Variants of a minibinder against CyaY

The target is the iron-sulfur cluster assembly protein CyaY from Burkholderiales.

Target sequence: MNDLPQTDYLSLADAMLSRVEAAADAVDIDSKREGSVLTLELDNDEKIIINLQAPLQELWLASKSGAHHFRYGAGQWLDTRSGLRFEDLVQQAVRQQGGPLLAPL

Starting minibinder: SKYDEMIVEGLKDIITYLAEKVGPEQAKYAIILSPFVLINLGYDVKTKKIDTSKKALRKVIEKLKKIEKENPKFAIAARKIIKLLEEVIAKQ

Modelled complex:
């Protein structure tokens, strides 16, 4: 569904950020939330950035391997280019940057 | 229009570039500036349209130049976004 009511988009996107925060905490990965931006702080100054891109109704992920942009549809956050799930791509980013895998999202 | 897509995809390309080539922390500043740009261009989620007129683009460029001057941490991101918007103006 590309045209969610904005309140539904915000609720779903914020819930996903909260799940990432909790999943990171469970494995002792520090996180910092600054408004719409969640930063995972891995070892060696490694960072992963997750963002509520509200004007586009997207969820954005940036890591050393690049960036991915997700839209919500059919109960899932899916990458607009690859169709891969947000949960899988965030775990891939953490693994690639040397962190322990997050608790299940 | 194709200019709407150029701006949205260009912002995404800038963020990908900064994340890969400079680091995710630098990409963060472009991520923060992206909604500022889209909101100031009047982005409408229903139509997925923004105001791509030269006048609107120049106004956002001037705001980004102030951000660049006043906020060193945003300077690289702001400069790349300014260049993107200038390229859109030039192609019109």

All structures and outcomes here are computed predictions, with no affinity measurements behind them.

Step 1. I31L, in the binder's second helix, is expected to reduce affinity sharply. Isoleucine rests against the target's strand residues I49 and N51. Leucine keeps both, reaches target W60 and adds a backbone hydrogen bond to N51, while binder K28 loses touch with target V37. These contacts do not readily explain so large a penalty, and I31 stays.

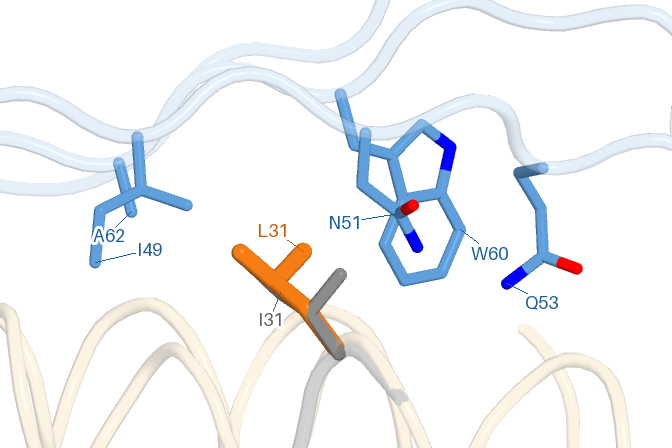
I31L near target I49, N51 and W60, with the old side chain in gray, the new one in orange and target residues in blue. In every panel, a dashed line is a polar contact in that particular model; the discussion ignores those that don't recur across predictions.

Step 2. E20D, in the first helix, is predicted to leave affinity about the same. Glutamate lies against G66 in a target loop, whereas the shorter aspartate only grazes the stretch from S63 to G66. Elsewhere, binder I31 gains target W60, and binder K28 loses its salt bridge to target E34. Close packing at position 20 seems dispensable, but the mutation is not kept.

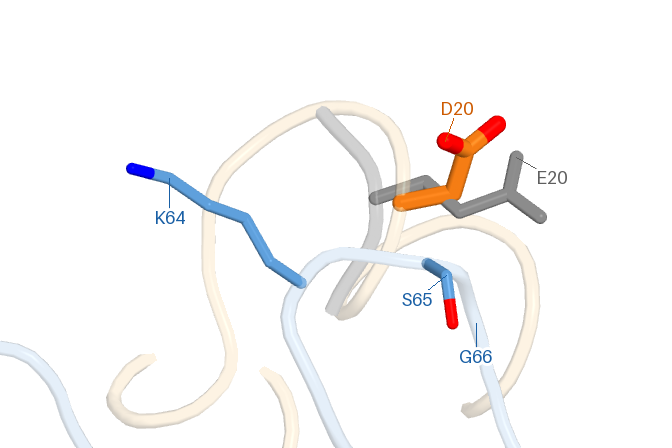
E20D beside target K64, S65 and G66.

Step 3. With E20Q, a large drop in affinity is expected. Glutamine still meets target G66, and it also touches S65 and hydrogen-bonds to its backbone. Since aspartate is tolerated and the neutral amide is not, the negative charge may be what counts, perhaps because target K64 is nearby, although no salt bridge appears. The binder keeps E20.

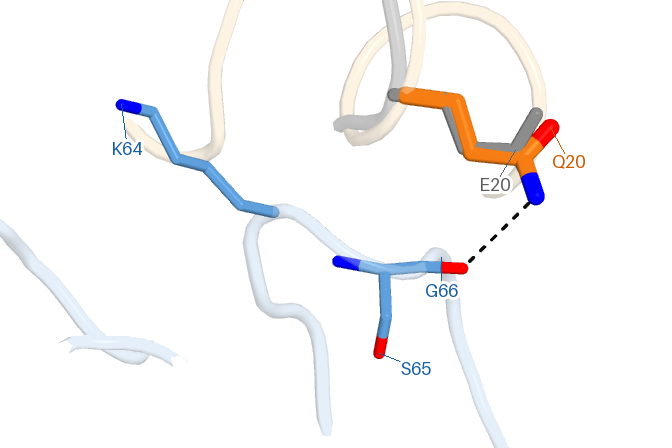
E20Q and the target loop residues K64, S65 and G66.

Step 4. P24W, in the second helix, is expected to reduce affinity greatly. Proline sits against target K47, S63 and K64, but with tryptophan the binder can no longer be placed reliably on the target. The indole may be too bulky for this meeting of strand and loop, though there are no dependable new contacts to confirm it. The mutation is dropped.

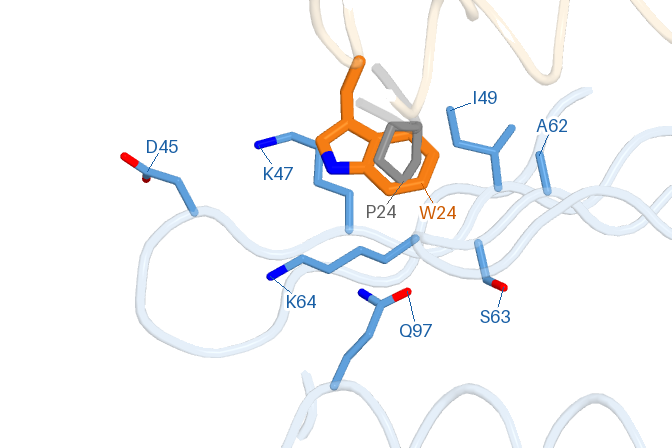
P24W among target K47, I49, S63 and K64.

Step 5. For K12D, in the first helix, the prediction is a severe loss of affinity. Lysine forms a salt bridge with target E58 and lies along the target's W60 and H69 rings. The aspartate variant has no well-defined binding position. A short acid would plausibly give up that packing and be repelled by E58, and K12 is retained.

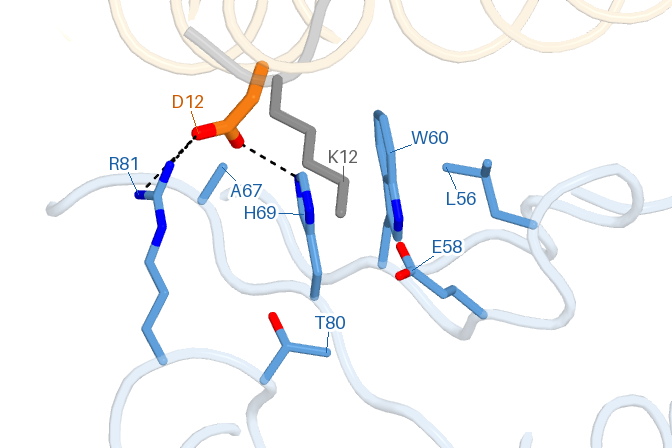
K12D with target E58, W60, H69 and R81.

Step 6. K12N is also expected to reduce affinity sharply. Asparagine replaces the lysine that engages target E58, W60 and H69, and the arrangement of the complex again becomes uncertain. Because asparagine is neutral, repulsion alone cannot account for both results at this position. The missing positive charge, the missing length or both are likelier causes. The starting sequence remains the best design so far.

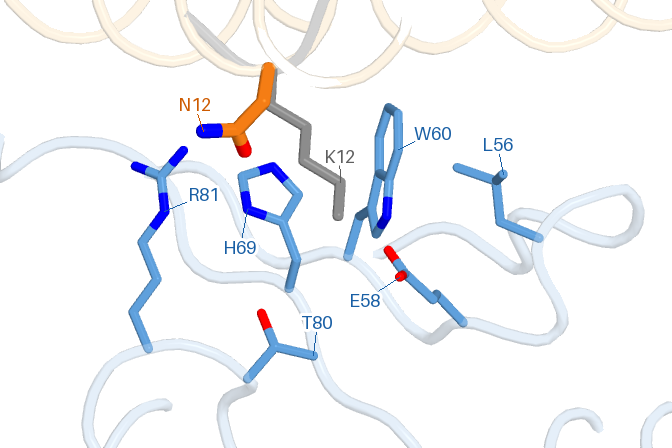
K12N overlaid on the earlier design's pose, near target E58, W60 and H69.

Step 7. I31M is expected to enhance affinity. Methionine preserves isoleucine's contacts with target I49 and N51, extends to W60 and A62, and makes a backbone hydrogen bond to Q53. Binder K28 gives up its salt bridge with target E34, and binder P35 parts from target Q53. Leucine also reaches W60, so the benefit more likely comes from how a flexible, unbranched chain fits across the strands toward A62. M31 is carried forward.

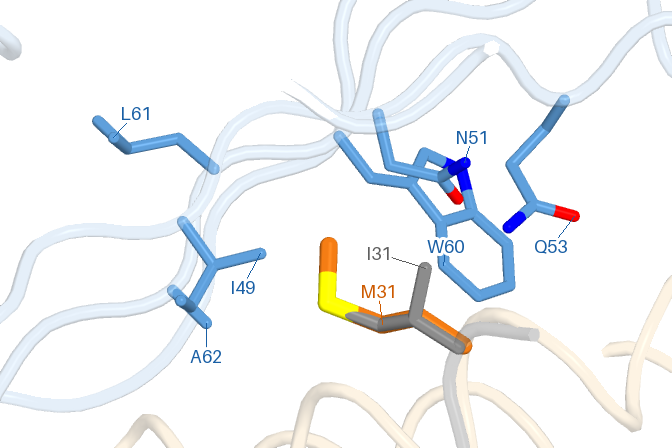
I31M facing target I49, N51, Q53, W60 and A62.

Step 8. K28Q, in the second helix, is expected to reduce affinity heavily relative to the I31M design. Lysine lies across target V37 and I49, while glutamine holds only I49. Binder M31 also loses target A62, although binder P24 picks it up and binder V45 gains target P55. With the E34 salt bridge already absent, lysine's value may lie in its long hydrocarbon stem. K28 stays.

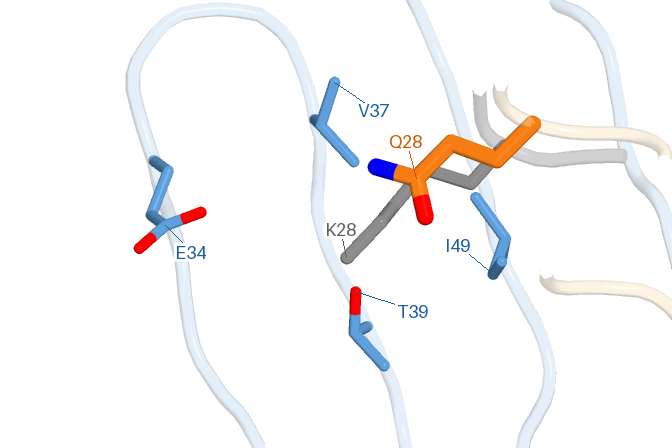
K28Q alongside target E34, V37, T39 and I49.

Step 9. I15V, in the first helix, brings an expected gain in affinity. Both side chains rest on target W60, so the contacts do not explain the difference. Valine is one carbon smaller and still branched and nonpolar, which might let the helix settle more comfortably against the ring. V15 joins M31 in the best design so far.

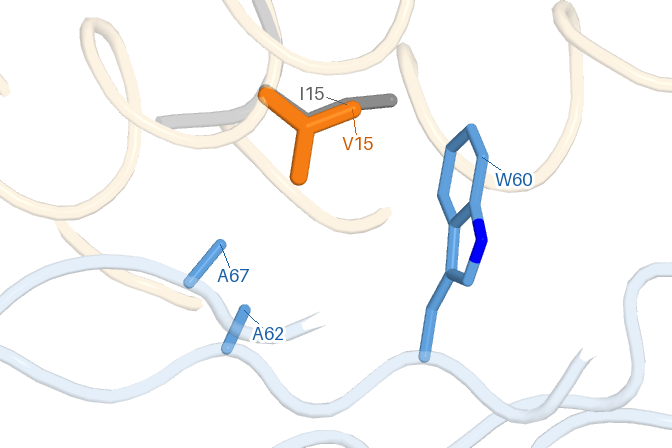
I15V next to target W60, A62 and A67.

Step 10. K12H is expected to reduce affinity. Histidine maintains contact with target H69, but lacks lysine's salt bridge to E58 and its packing against W60. A shorter, mostly neutral ring seems to do only part of the job, in keeping with the results for aspartate and asparagine. Lysine remains in place.

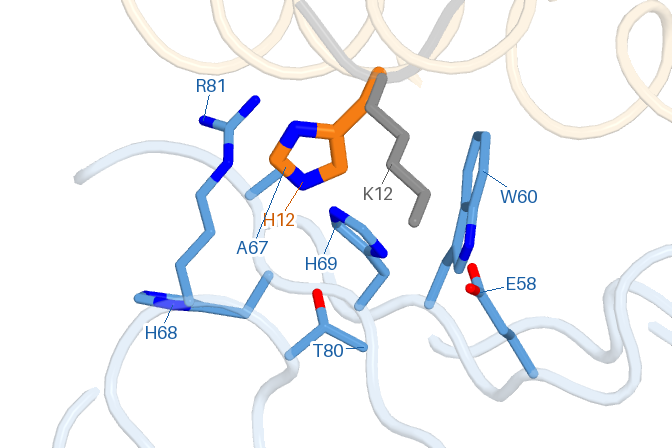
K12H amid target E58, W60, H69 and R81.

Step 11. N71K makes no appreciable difference to predicted affinity. This position is in a binder loop, where neither asparagine nor lysine has a lasting contact with the target. The added charge is probably too far from the interface to matter, and the mutation is not adopted at this step.

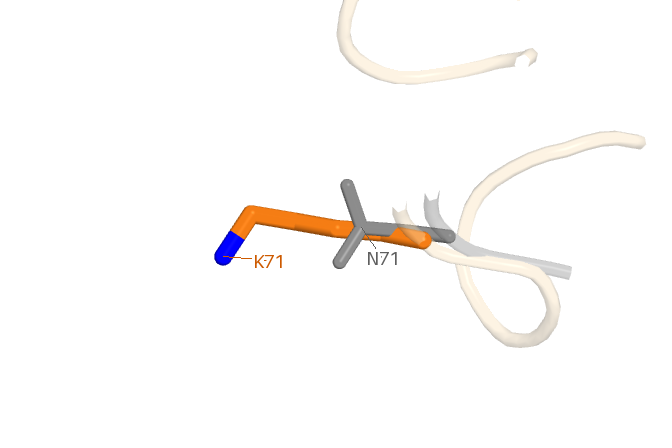
N71K on the binder, with no target residue close enough to draw.

Step 12. K12L+M31I+Y43F is expected to reduce affinity drastically, and no reliable bound arrangement emerges. The mutations remove the charge that pairs with target E58, the methionine that reaches target W60 and A62, and the hydroxyl of binder loop residue Y43, which in the best design so far hydrogen-bonds to the backbone of target P55. Earlier steps cast suspicion on the first two changes, but their shares cannot be separated here. None is kept.

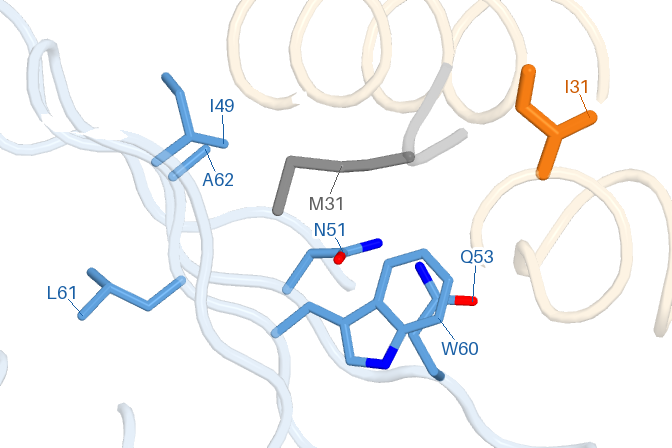
M31I overlaid on the earlier design's pose, near target I49, N51, W60 and A62.

Step 13. P24I+I50A+N71K is expected to enhance affinity. Like proline, isoleucine at 24 touches target K47 and S63, but it exchanges K64 for the nonpolar I49 and A62. Binder E25 goes from simply touching target K47 to forming a salt bridge with it, and binder V45 gains target L56. Binder loop positions 50 and 71 have no persistent target contact before or after. The new packing at 24 is a plausible cause, though neither P24I nor I50A is tested alone. All three mutations are carried forward.

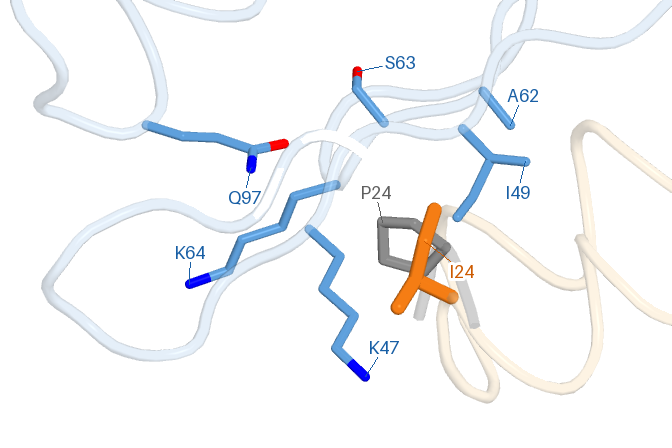
P24I beside target K47, I49, A62 and S63.

Step 14. With P35I, in the second helix, affinity is expected to hold roughly steady. Proline touches target P55, and isoleucine touches both P55 and Q53. Binder M31 gains target L61, while binder I39 loses target P55. The gains and the loss may offset each other, and the best design so far keeps P35.

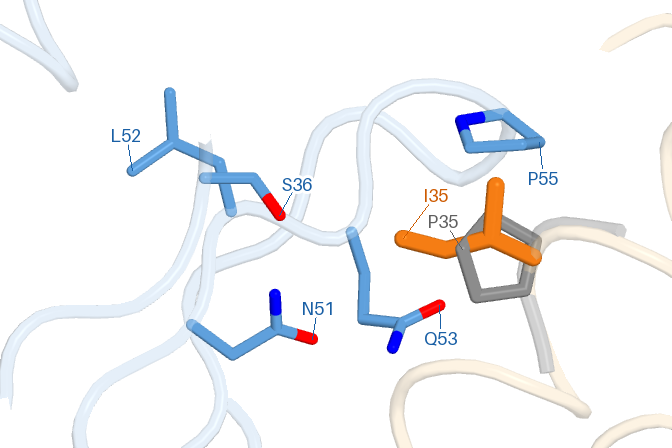
P35I near target N51, Q53 and P55.

Step 15. E9Q+I32F+Y43G is predicted to cause a steep fall in affinity. In the first helix, glutamine at 9 forfeits the salt bridge to target R81. In the second, phenylalanine at 32 meets target V37 as isoleucine does. Glycine at 43 has no side chain to replace tyrosine against target P55 and L56. The binder also shifts, and its V45 leaves target L56 and Q57. Losing anchors in separate regions could explain the result, but no single mutation can be blamed. The set is discarded.

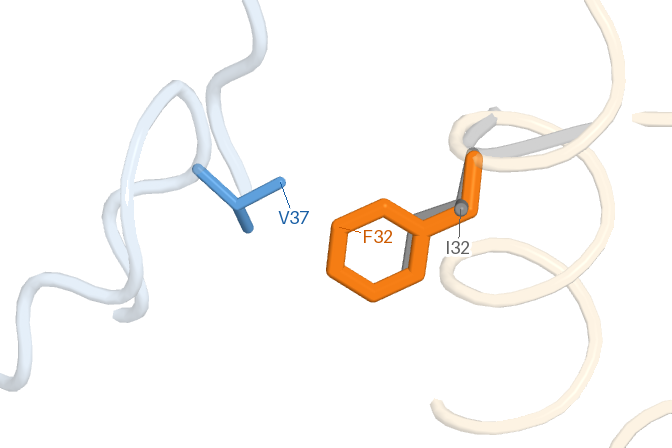
I32F next to target V37.

Step 16. L38V, in the second helix, leaves expected affinity essentially unchanged. Leucine and valine both lie against P55 and L56 on a helical stretch of the target. This nonpolar patch appears to accept a smaller aliphatic partner without rewarding it, so L38 stays.

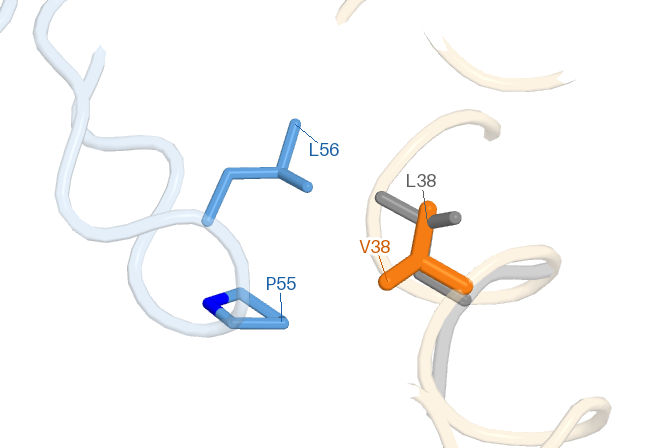
L38V facing target P55 and L56.

Step 17. K12S+E25S+L38F is expected to reduce affinity. Serine at 12 hydrogen-bonds to target H69 and R81 but loses E58 and W60. Serine at 25 drops the salt bridge to target K47, while phenylalanine at 38 still covers target P55 and L56. Along the first helix, binder V15 and T16 gain contacts around target G66 and A67, binder A19 and E20 leave G66, and binder D13 loses its salt bridge to R81. The new contacts may not repay the lost charge pairs, though the mutations' effects are not isolated. None is retained.

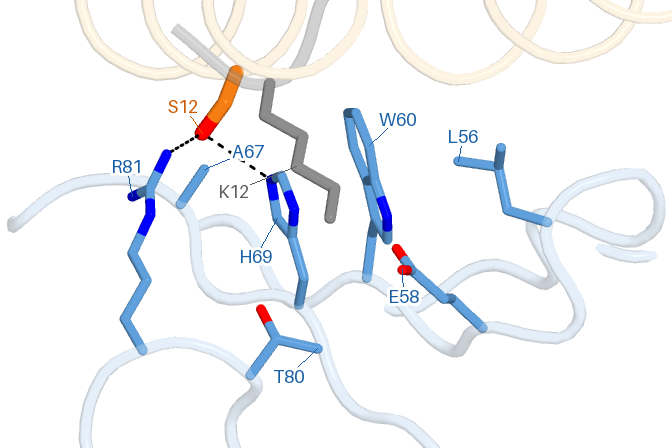
K12S among target E58, W60, H69 and R81.

Step 18. P35E is expected to have little effect on affinity. Glutamate keeps proline's contact with target P55 and adds a backbone hydrogen bond to target Q53, while binder M31 gains target L61. With proline, isoleucine and glutamate all faring alike, position 35 seems tolerant of quite different chemistry. The mutation is not taken up.

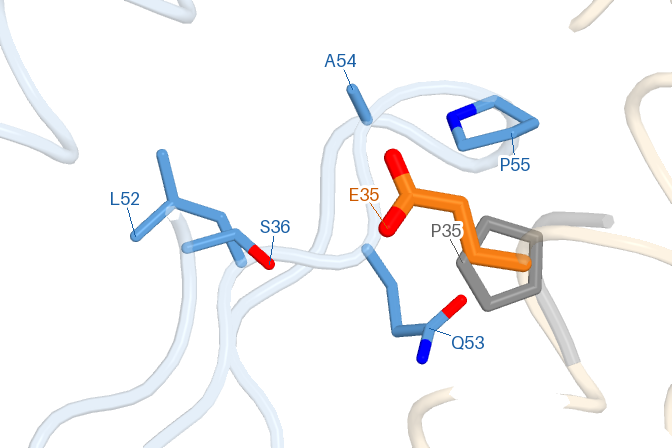
P35E alongside target Q53, A54 and P55.

The best design overall is the one from step 13, carrying I15V+P24I+I31M+I50A+N71K. Its predicted affinity is far higher than that of the start, and its interface is modelled with confidence.

Final sequence: SKYDEMIVEGLKDIVTYLAEKVGIEQAKYAMILSPFVLINLGYDVKTKKADTSKKALRKVIEKLKKIEKEKPKFAIAARKIIKLLEEVIAKQ

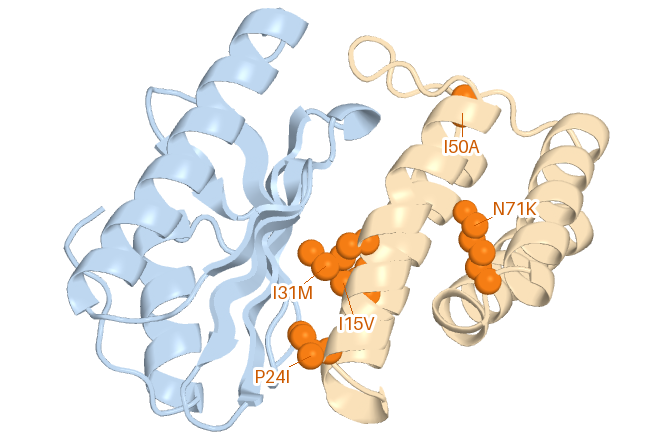
The whole final complex, with the target in pale blue, the binder in pale orange and side chains that differ from the start as orange spheres.

Against this target, the predictions favor well-fitted nonpolar side chains over the strand surface formed by V37, I49, W60 and A62. On the binder, that means methionine at 31 in preference to isoleucine or leucine, valine at 15, and the long stem of lysine at 28. Isoleucine at 24 belongs to the favored design too, although its support comes from a combined step.

Around that surface, they favor complementary charges. The clearest case is binder K12, which pairs with target E58 while lying on W60 and H69. Binder position 20 prefers an acid, of either length. Binder E9 and D13 pair with target R81, and binder E25 with target K47, though none is tested alone. The target's P55 and L56 are covered by a largely nonpolar group of binder residues, V8, P35, L38, I39, Y43 and V45, within which positions 35 and 38 allow some variation.

The predictions argue against replacing binder K12, putting glutamine at 20 or 28, placing tryptophan at 24 or leucine at 31, and, less certainly, stripping away the Y43 side chain or the outer salt bridges. Added contacts alone are a poor guide, since a variant can gain packing and a hydrogen bond yet have much lower predicted affinity.